# Designing a minibinder for a Porphyromonas DUF4878 protein

The target is a DUF4878 domain-containing protein from Porphyromonas.

Target sequence: MKRWKIGAALFAAALMAGCSSSGPKDAVKNFSENMAKQKYEEAKKYCTERTNKLVDLYGALGGEAKPNYKFTFIKDSIVEKEAWVTYLDFEDDTTTVHVVNIDNKWLVDEAIGK

Starting binder sequence: NEPEELSEKLYEMLIEFVEEFVKDDPEAYEEFLSLLERYRNDPEKFAETVEKIIEYMKKNFPMFKFARRWLELLQ

Structure prediction before any mutation:
């Protein structure tokens, strides 16, 4: 009985991880790749409402395009409803961004906490 | 730069940026609001003001990479 429940739980967890992108690194991946393609409305789905305003301004000022950019994850640090994701940006610079969980969704939050 | 309609929209976005993201930096806040208001109808000085705000954004929001294209448009 216990062996079956353990196997079922692991199988379900693996399927969920394989079928969806829902962690902090996935929020940064989707945000950064869409920003690099200048798909700003799509990128806004992966950041906080406050950060949407930065996205709009960035686009209006002539944001850079790198349509072949591929997100490269380095590491993250997750504490409760906050995370810091380190990755290679589209200029190959190591960058760390803040991500928050709101209503079980991880969203990029480029707040003034800088 | 160029179209009056684009300049008006950009002006409003820059004011909103300063109000939302710069108000906790009182020196920059006062400077940017003053420059935007003063040079709203002076294309050359307004463009110089935008350039200053871009440098502030590069320093404080590094995730938003800016091409040098904006600076070339100011020429």
């Amino acid at each position: 009985m216990k062996r079956w429940k353990i196997g079922a739980a692991l199988f379900a967890a693996a399927l969920m991880a394989g079928c969806s992108s829902s962690g902090p690194k996935d929020a940064v991946k989707n945000f950064s790749e869409n920003m690099a393609k200048q798909k700003y409305e799509e990128a806004k789905k992966y950041c906080t409402e406050r950060t949407n305003k930065l996205v709009d301004l960035y686009g209006a000022l002539g944001g850079e395009a790198k349509p072949n950019y591929k997100f490269t994850f380095i590491k993250d640090s997750i504490v409760e409803k906050e995370a810091w994701v380190t990755y290679l940006d589209f200029e190959d610079d190591t960058t760390t961004v803040h991500v928050v969980n709101i209503d079980n969704k991880w969203l990029v939050d480029e707040a003034i906490g800088k | 730069n160029e179209p009056e309609e684009l300049s008006e929209k950009l002006y409003e976005m820059l004011i909103e940026f300063v109000e939302e993201f710069v108000k906790d930096d009182p020196e920059a806040y006062e400077e940017f609001l003053s420059l935007l208001e003063r040079y709203r109808n002076d294309p050359e000085k307004f463009a110089e003001t935008v350039e200053k705000i871009i440098e502030y954004m590069k320093k404080n929001f590094p995730m938003f990479k800016f091409a040098r294209r904006w600076l070339e448009l100011l020429q």

All structures here are computed, and each mutation's effect is inferred from the predicted interface rather than measured.

1. What impact does p.Ala67Leu have on binding strength? Prediction: Binding strength increases. In the starting binder, loop residue Ala67 rests against the target's Glu64. Leucine instead reaches the target's Tyr58 and Leu61, and the longer hydrocarbon side chain probably helps by shielding that nonpolar surface from water. This design becomes the reference.

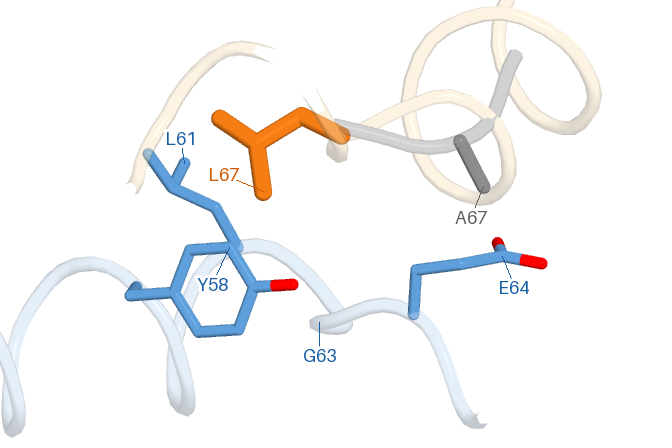
The p.Ala67Leu site, with the old side chain in gray, the new one in orange, and target residues Tyr58, Leu61, Gly63 and Glu64 in blue. Here and below, any dashes link polar atoms that lie close in one sampled model; the description keeps to bonds found in a majority of the models.

2. Would p.Trp70Leu be preferred over the reference for engaging the target? Prediction: No, the reference binds far better. Trp70, in the binder's fourth helix, lies against the target's Leu61. With leucine there, the binder can no longer be placed reliably on the target. Both side chains are hydrophobic, which suggests that the size or flat shape of the indole ring matters.

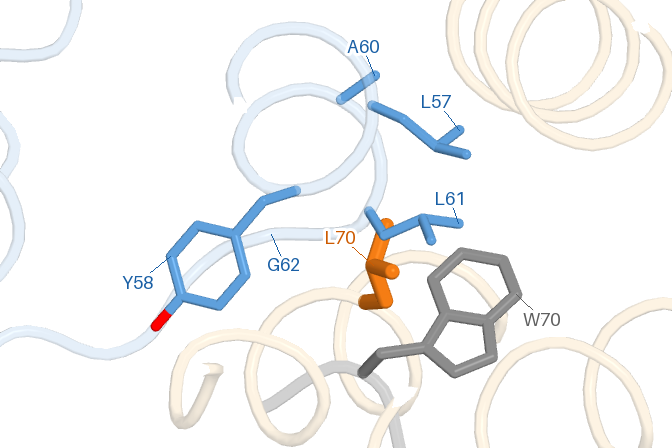
The p.Trp70Leu variant laid onto the reference pose, near target residues Leu57, Tyr58 and Leu61.

3. Does p.Met13Phe reduce the binder's affinity? Prediction: Yes, affinity seems to decrease. From the binder's first helix, either side chain touches the target's Asp56, Leu57 and Ala60. Contacts shift elsewhere: binder Glu20 loses a backbone hydrogen bond to target Arg50, and binder Met63 leaves target Leu54 while gaining Phe31 and Val97. A rigid ring may fit less comfortably than flexible methionine, nudging the rest of the interface.

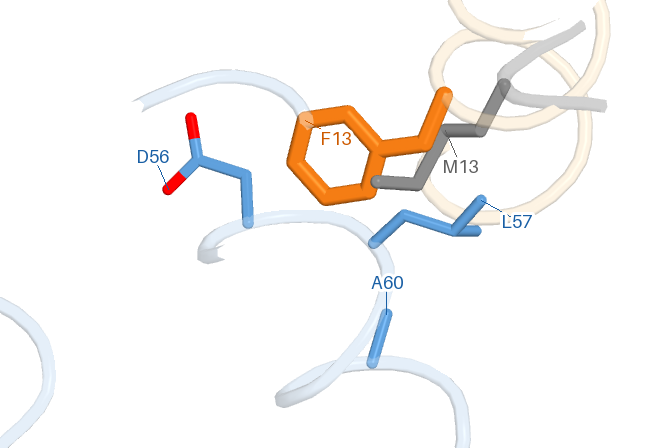
The p.Met13Phe site beside target residues Asp56, Leu57 and Ala60.

4. What's the likely effect of p.Phe21Gln/p.Phe64Leu? Prediction: A large loss in binding. Phe21, in the binder's first helix, contacts the target's Arg50, Lys53, Leu54 and Ala111, while Phe64, in the binder's loop, covers target Leu54, Leu57 and Tyr58. The double mutant has no dependable binding pose. Stripping aromatic rings from around Leu54 is a plausible cause, though the mutations' effects cannot be separated.

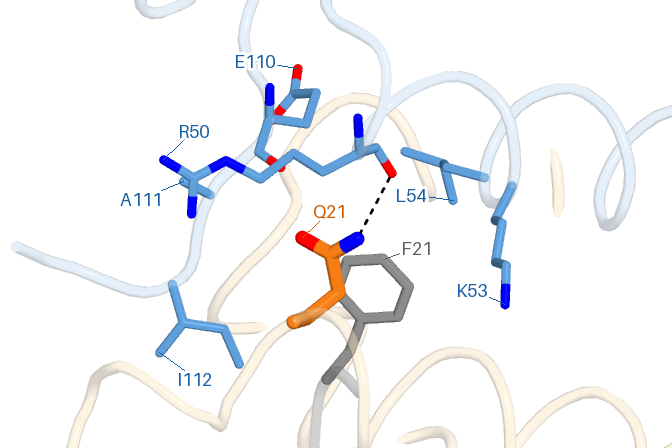
The p.Phe21Gln site, with target residues including Arg50, Lys53, Leu54 and Ala111.

5. How does p.Phe66Val/p.Trp70Val affect binding strength? Prediction: Binding strength falls sharply. In the reference, the binder's loop residue Phe66 lies along the target's Glu64, Asp89, Phe90 and Glu91, and binder Trp70 meets target Leu61. With short, branched valines at both positions, the docking becomes uncertain. Losing Trp70 could be enough, judging from design 2, so this says little about Val66 itself.

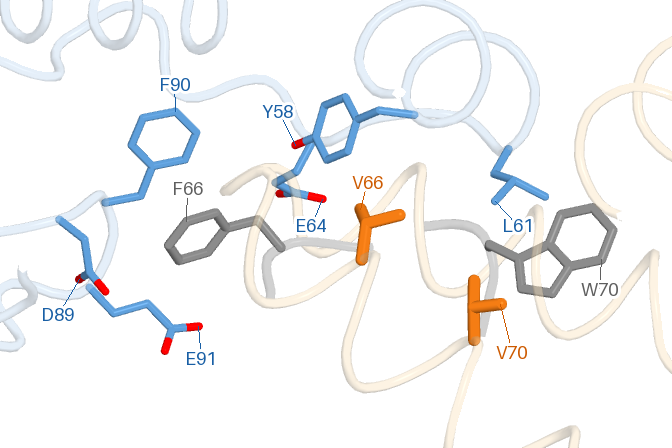
The p.Phe66Val/p.Trp70Val variant laid onto the reference pose, with target residues including Leu61, Glu64 and Phe90.

6. Would p.Met13Glu engage the target better than the reference? Prediction: No, the reference binds much better. The binder's Met13 sits against the target's Asp56, Leu57 and Ala60, and with glutamate no convincing complex emerges. A negative charge here would probably be repelled by Asp56 and poorly hydrated beside the nonpolar residues.

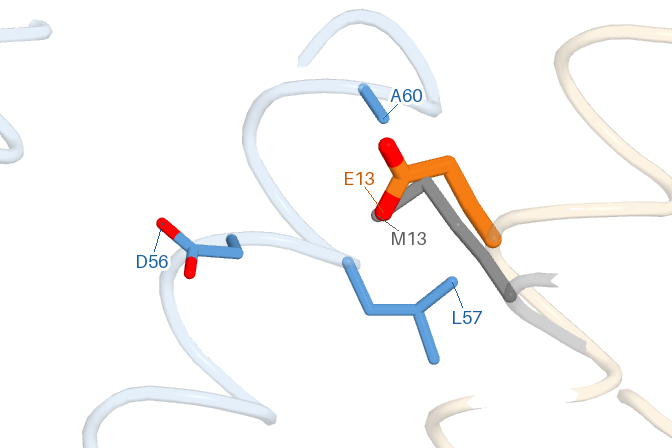
The p.Met13Glu site with target residues Asp56, Leu57 and Ala60.

7. Does p.Arg68Asn lower affinity for the target? Prediction: Yes, affinity appears to drop. Arg68, in the binder's loop, forms a salt bridge with the target's Glu91. Asparagine gives that up for a hydrogen bond to target Glu64. A short, neutral amide is probably a poorer partner for this acidic region than a long, positively charged side chain.

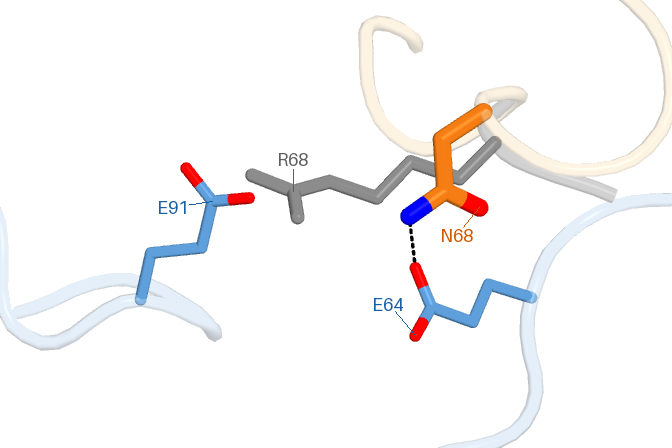
The p.Arg68Asn site with target residues Glu64 and Glu91.

8. What is p.Phe64Asn/p.Lys65Ile likely to do? Prediction: Binding likely suffers a large loss. In the binder's loop, Phe64 covers the target's Leu54, Leu57 and Tyr58, and Lys65 forms salt bridges with target Asp89, Glu91 and Asp93. The mutant's position on the target is unresolved. It offers a polar group to a greasy patch and a greasy group to an acidic one, and either mismatch could be responsible.

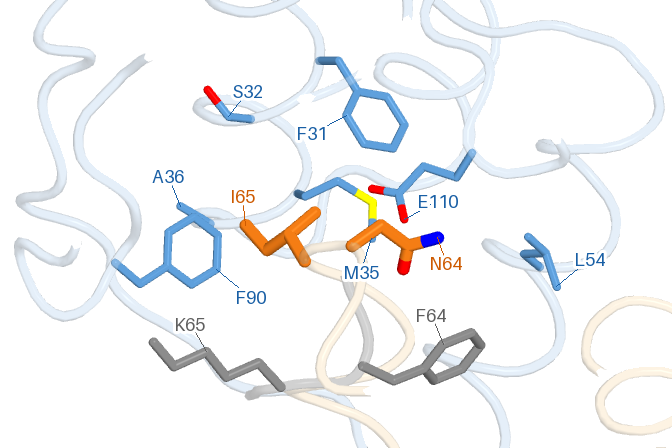
The p.Phe64Asn/p.Lys65Ile variant laid onto the reference pose, with target residues including Phe31, Met35, Leu54 and Phe90.

9. What does p.Arg69His do to binding strength? Prediction: Binding strength decreases. The binder's loop residue Arg69 only grazes the target's Gln38, Gly62, Gly63 and Glu64. Histidine makes no lasting contact, and binder Phe66 also loses touch with Glu64. Arginine's charge may help near that glutamate, but such faint contacts do not fully explain the result.

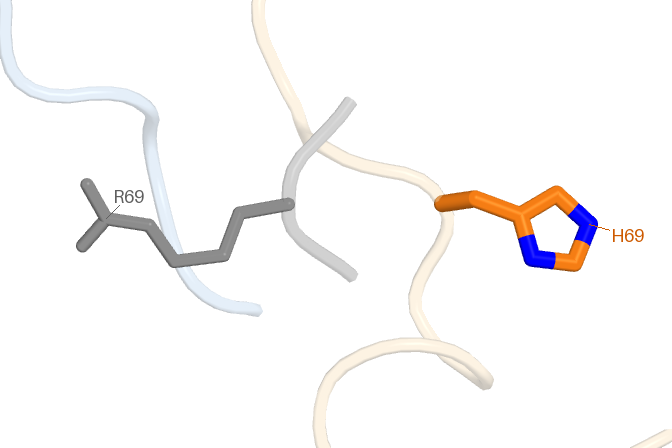
The p.Arg69His site, with the reference binder laid onto the new pose and no target residue close enough to draw.

10. Would p.Leu67Gln be favored over the reference? Prediction: No, the reference binds better. Glutamine at this binder loop position abandons the target's Tyr58 and Leu61 and settles against Glu64, as the original alanine does. Since glutamine is similar in size to leucine, the comparison suggests that this spot needs hydrophobic character as well as reach.

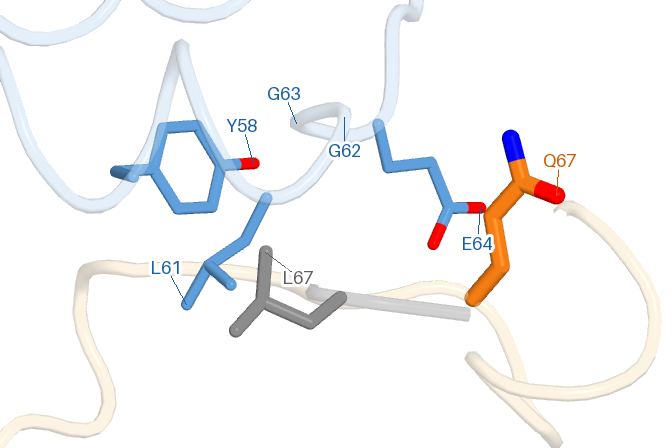
The p.Leu67Gln site, with target residues including Tyr58, Leu61 and Glu64.

11. Does p.Met63Leu/p.Phe66His weaken affinity? Prediction: No, affinity seems to increase. In the binder's loop, Leu63 keeps methionine's contacts with the target's Leu54, Tyr58 and Glu110, including the backbone hydrogen bond to Glu110, and trades Val55 for Phe31 and Met35. Binder His66 stays against target Phe90 and Glu91, leaves Glu64, meets Asp93 and hydrogen-bonds to Asp89. Leucine may fit the hydrophobic pocket better, and a polar ring may suit the acidic patch, but neither mutation is tested alone. Both carry forward into the new reference.

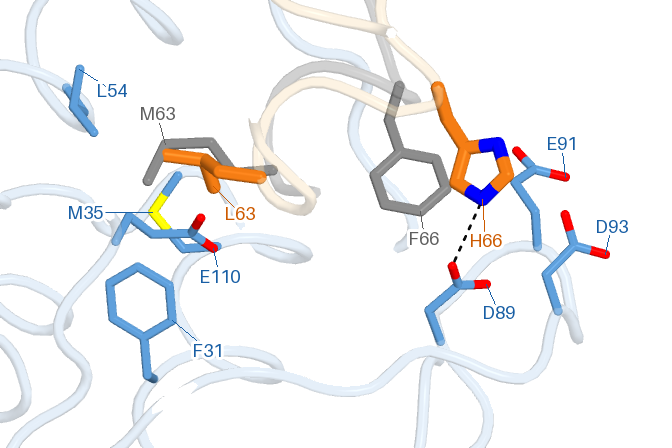
The p.Met63Leu/p.Phe66His sites, with target residues including Phe31, Met35, Asp89, Asp93 and Glu110.

12. What's the probable effect of p.Arg68Lys? Prediction: Likely no real change in binding. In the current reference, the binder's Arg68 forms its salt bridge with the target's Glu64, and lysine preserves that pairing. Alongside the asparagine result, this suggests that positive charge matters more than which side chain supplies it. The reference keeps arginine.

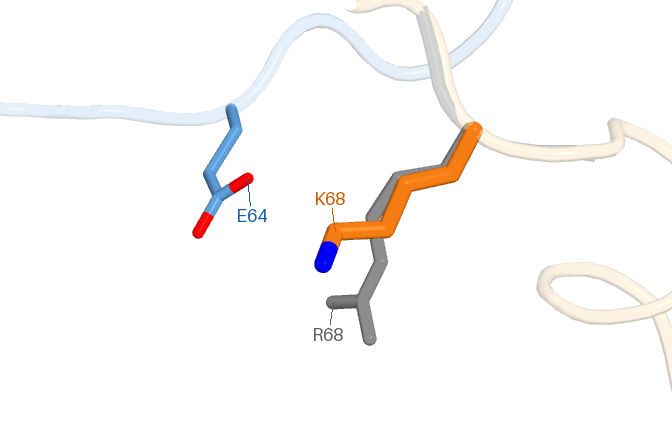
The p.Arg68Lys site beside target residue Glu64.

13. How does binding strength respond to p.Phe17Asp? Prediction: It decreases greatly. Phe17, in the binder's first helix, presses against the target's Leu54 and Leu57, whereas aspartate finds no stable partner. Farther away, binder Met57 loses contact with target Leu61. A small, charged side chain presumably cannot replace the nonpolar cover that the ring gives this leucine-rich helix.

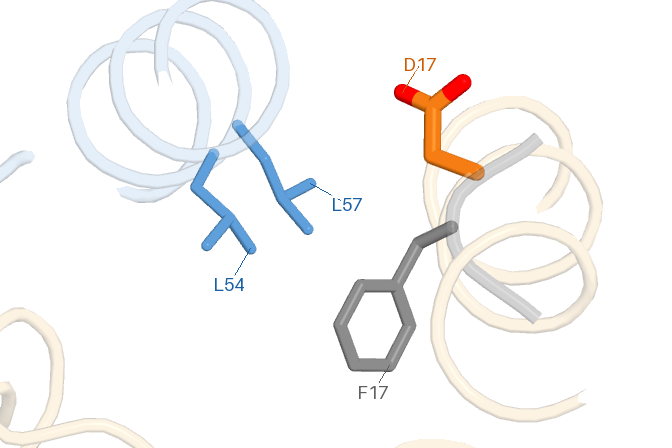
The p.Phe17Asp site with target residues Leu54 and Leu57.

14. Would p.Leu63Trp be preferred over the reference? Prediction: No, the reference binds far better. Tryptophan in the binder's loop still touches the target's Phe31 and Met35, reaches Ser32 and Phe90, and hydrogen-bonds to Tyr87. However, it gives up target Leu54, Tyr58 and Glu110, along with the backbone hydrogen bond. The bulky ring seems to need a different seat, and its new contacts apparently do not repay those lost.

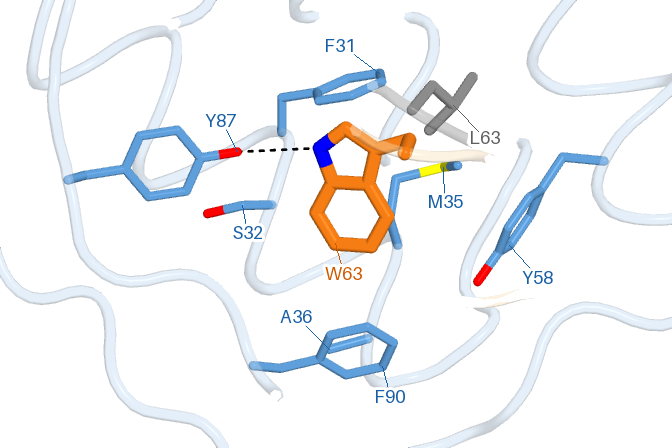
The p.Leu63Trp site, with target residues including Phe31, Ser32, Met35, Tyr87 and Phe90.

15. Does p.Glu51Asp cost the binder any affinity? Prediction: No, affinity appears to rise. Position 51 lies in the binder's third helix, and neither residue is in consistent contact with the target. The mutation keeps the negative charge on a shorter side chain, and elsewhere binder Leu73 stops touching target Gly62. The contacts do not explain the gain. This design becomes the reference.

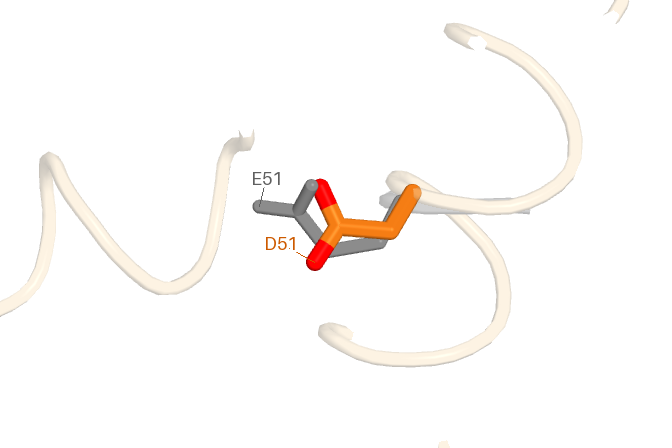
The p.Glu51Asp site, with no target residue near enough to draw.

16. What effect should we expect from p.Leu63Glu? Prediction: Likely a large loss in binding. The binder's Leu63 nestles among the target's Phe31, Leu54, Tyr58 and Glu110. Glutamate touches Phe31, Val97 and Glu110, but loses Leu54, Tyr58 and the backbone hydrogen bond. Its carboxylate sits close to that of Glu110, so repulsion probably adds to the cost of placing a charge in a mostly nonpolar pocket.

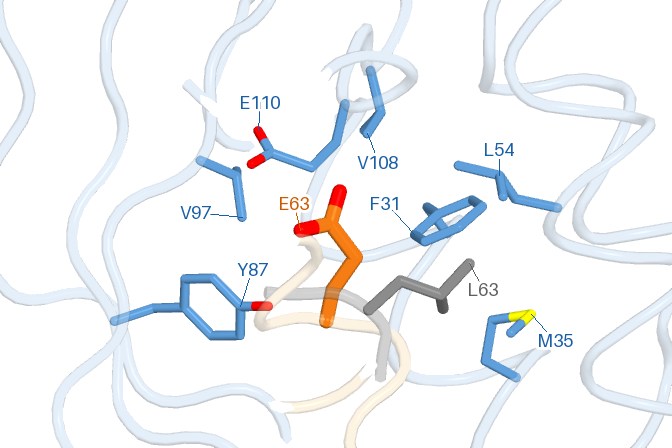
The p.Leu63Glu site, with target residues including Phe31, Leu54, Val97 and Glu110.

17. What is the impact of p.Lys65Leu on binding strength? Prediction: Binding strength drops steeply. In this reference, the binder's loop residue Lys65 lies against the target's Asp93 and hydrogen-bonds to Thr95 and the backbone of Thr94. Leucine holds no steady contact. Its side chain can neither donate hydrogen bonds nor complement the nearby acids, which likely explains the loss and may also apply to isoleucine in design 8.

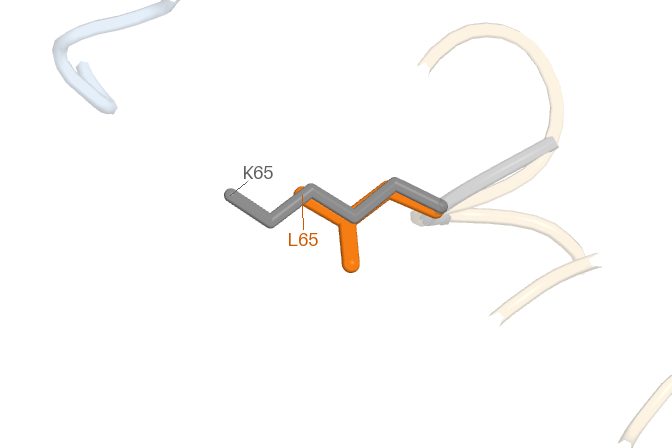
The p.Lys65Leu site, with the reference binder laid onto the new pose and no target residue within drawing range.

The best design overall is design 15, which carries p.Glu51Asp/p.Met63Leu/p.Phe66His/p.Ala67Leu. It is predicted to bind far better than the starting binder, and its interface is modelled with confidence.

Final binder sequence: NEPEELSEKLYEMLIEFVEEFVKDDPEAYEEFLSLLERYRNDPEKFAETVDKIIEYMKKNFPLFKHLRRWLELLQ

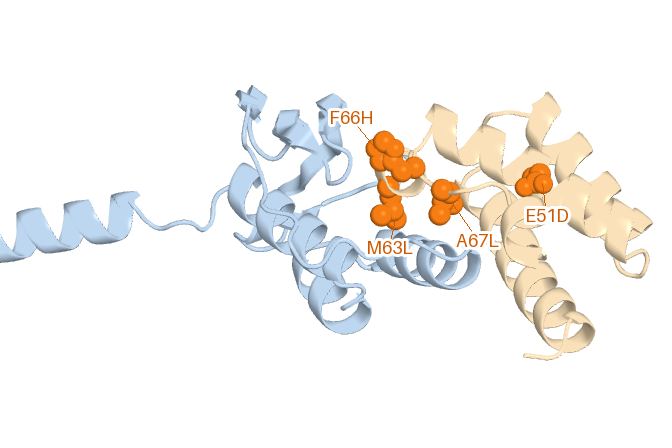
The whole final complex, with the target in pale blue, the binder in pale orange and the side chains that differ from the start as orange spheres.

So what does this target want from a binder? The predictions favor hydrophobic cover for the target helix bearing Leu54, Leu57, Tyr58 and Leu61. On the binder, that means flexible methionine at 13, phenylalanine at 17, leucine at 67 and the broad ring of tryptophan at 70. The binder's Phe21 and Phe64 lie on the same helix and look worth keeping, though each is changed only alongside another mutation. At binder position 63, a medium-sized nonpolar side chain is favored, one that reaches target Leu54 and Tyr58 while preserving the backbone hydrogen bond to Glu110.

Near the target's acidic Glu64, Asp89, Glu91 and Asp93, the predictions favor positive charges and hydrogen-bond donors on the binder: lysine at 65, arginine or lysine at 68, and arginine over histidine at 69. The binder's His66 is supported only in combination with Leu63, and its Asp51 is favored for reasons the contacts leave open.

The changes to avoid, according to the predictions, are acidic residues at binder positions 13, 17 and 63, bulky rings at 13 and 63, smaller aliphatic residues at 70, a polar amide at 67, and loss of the positive charge at 65 or 68.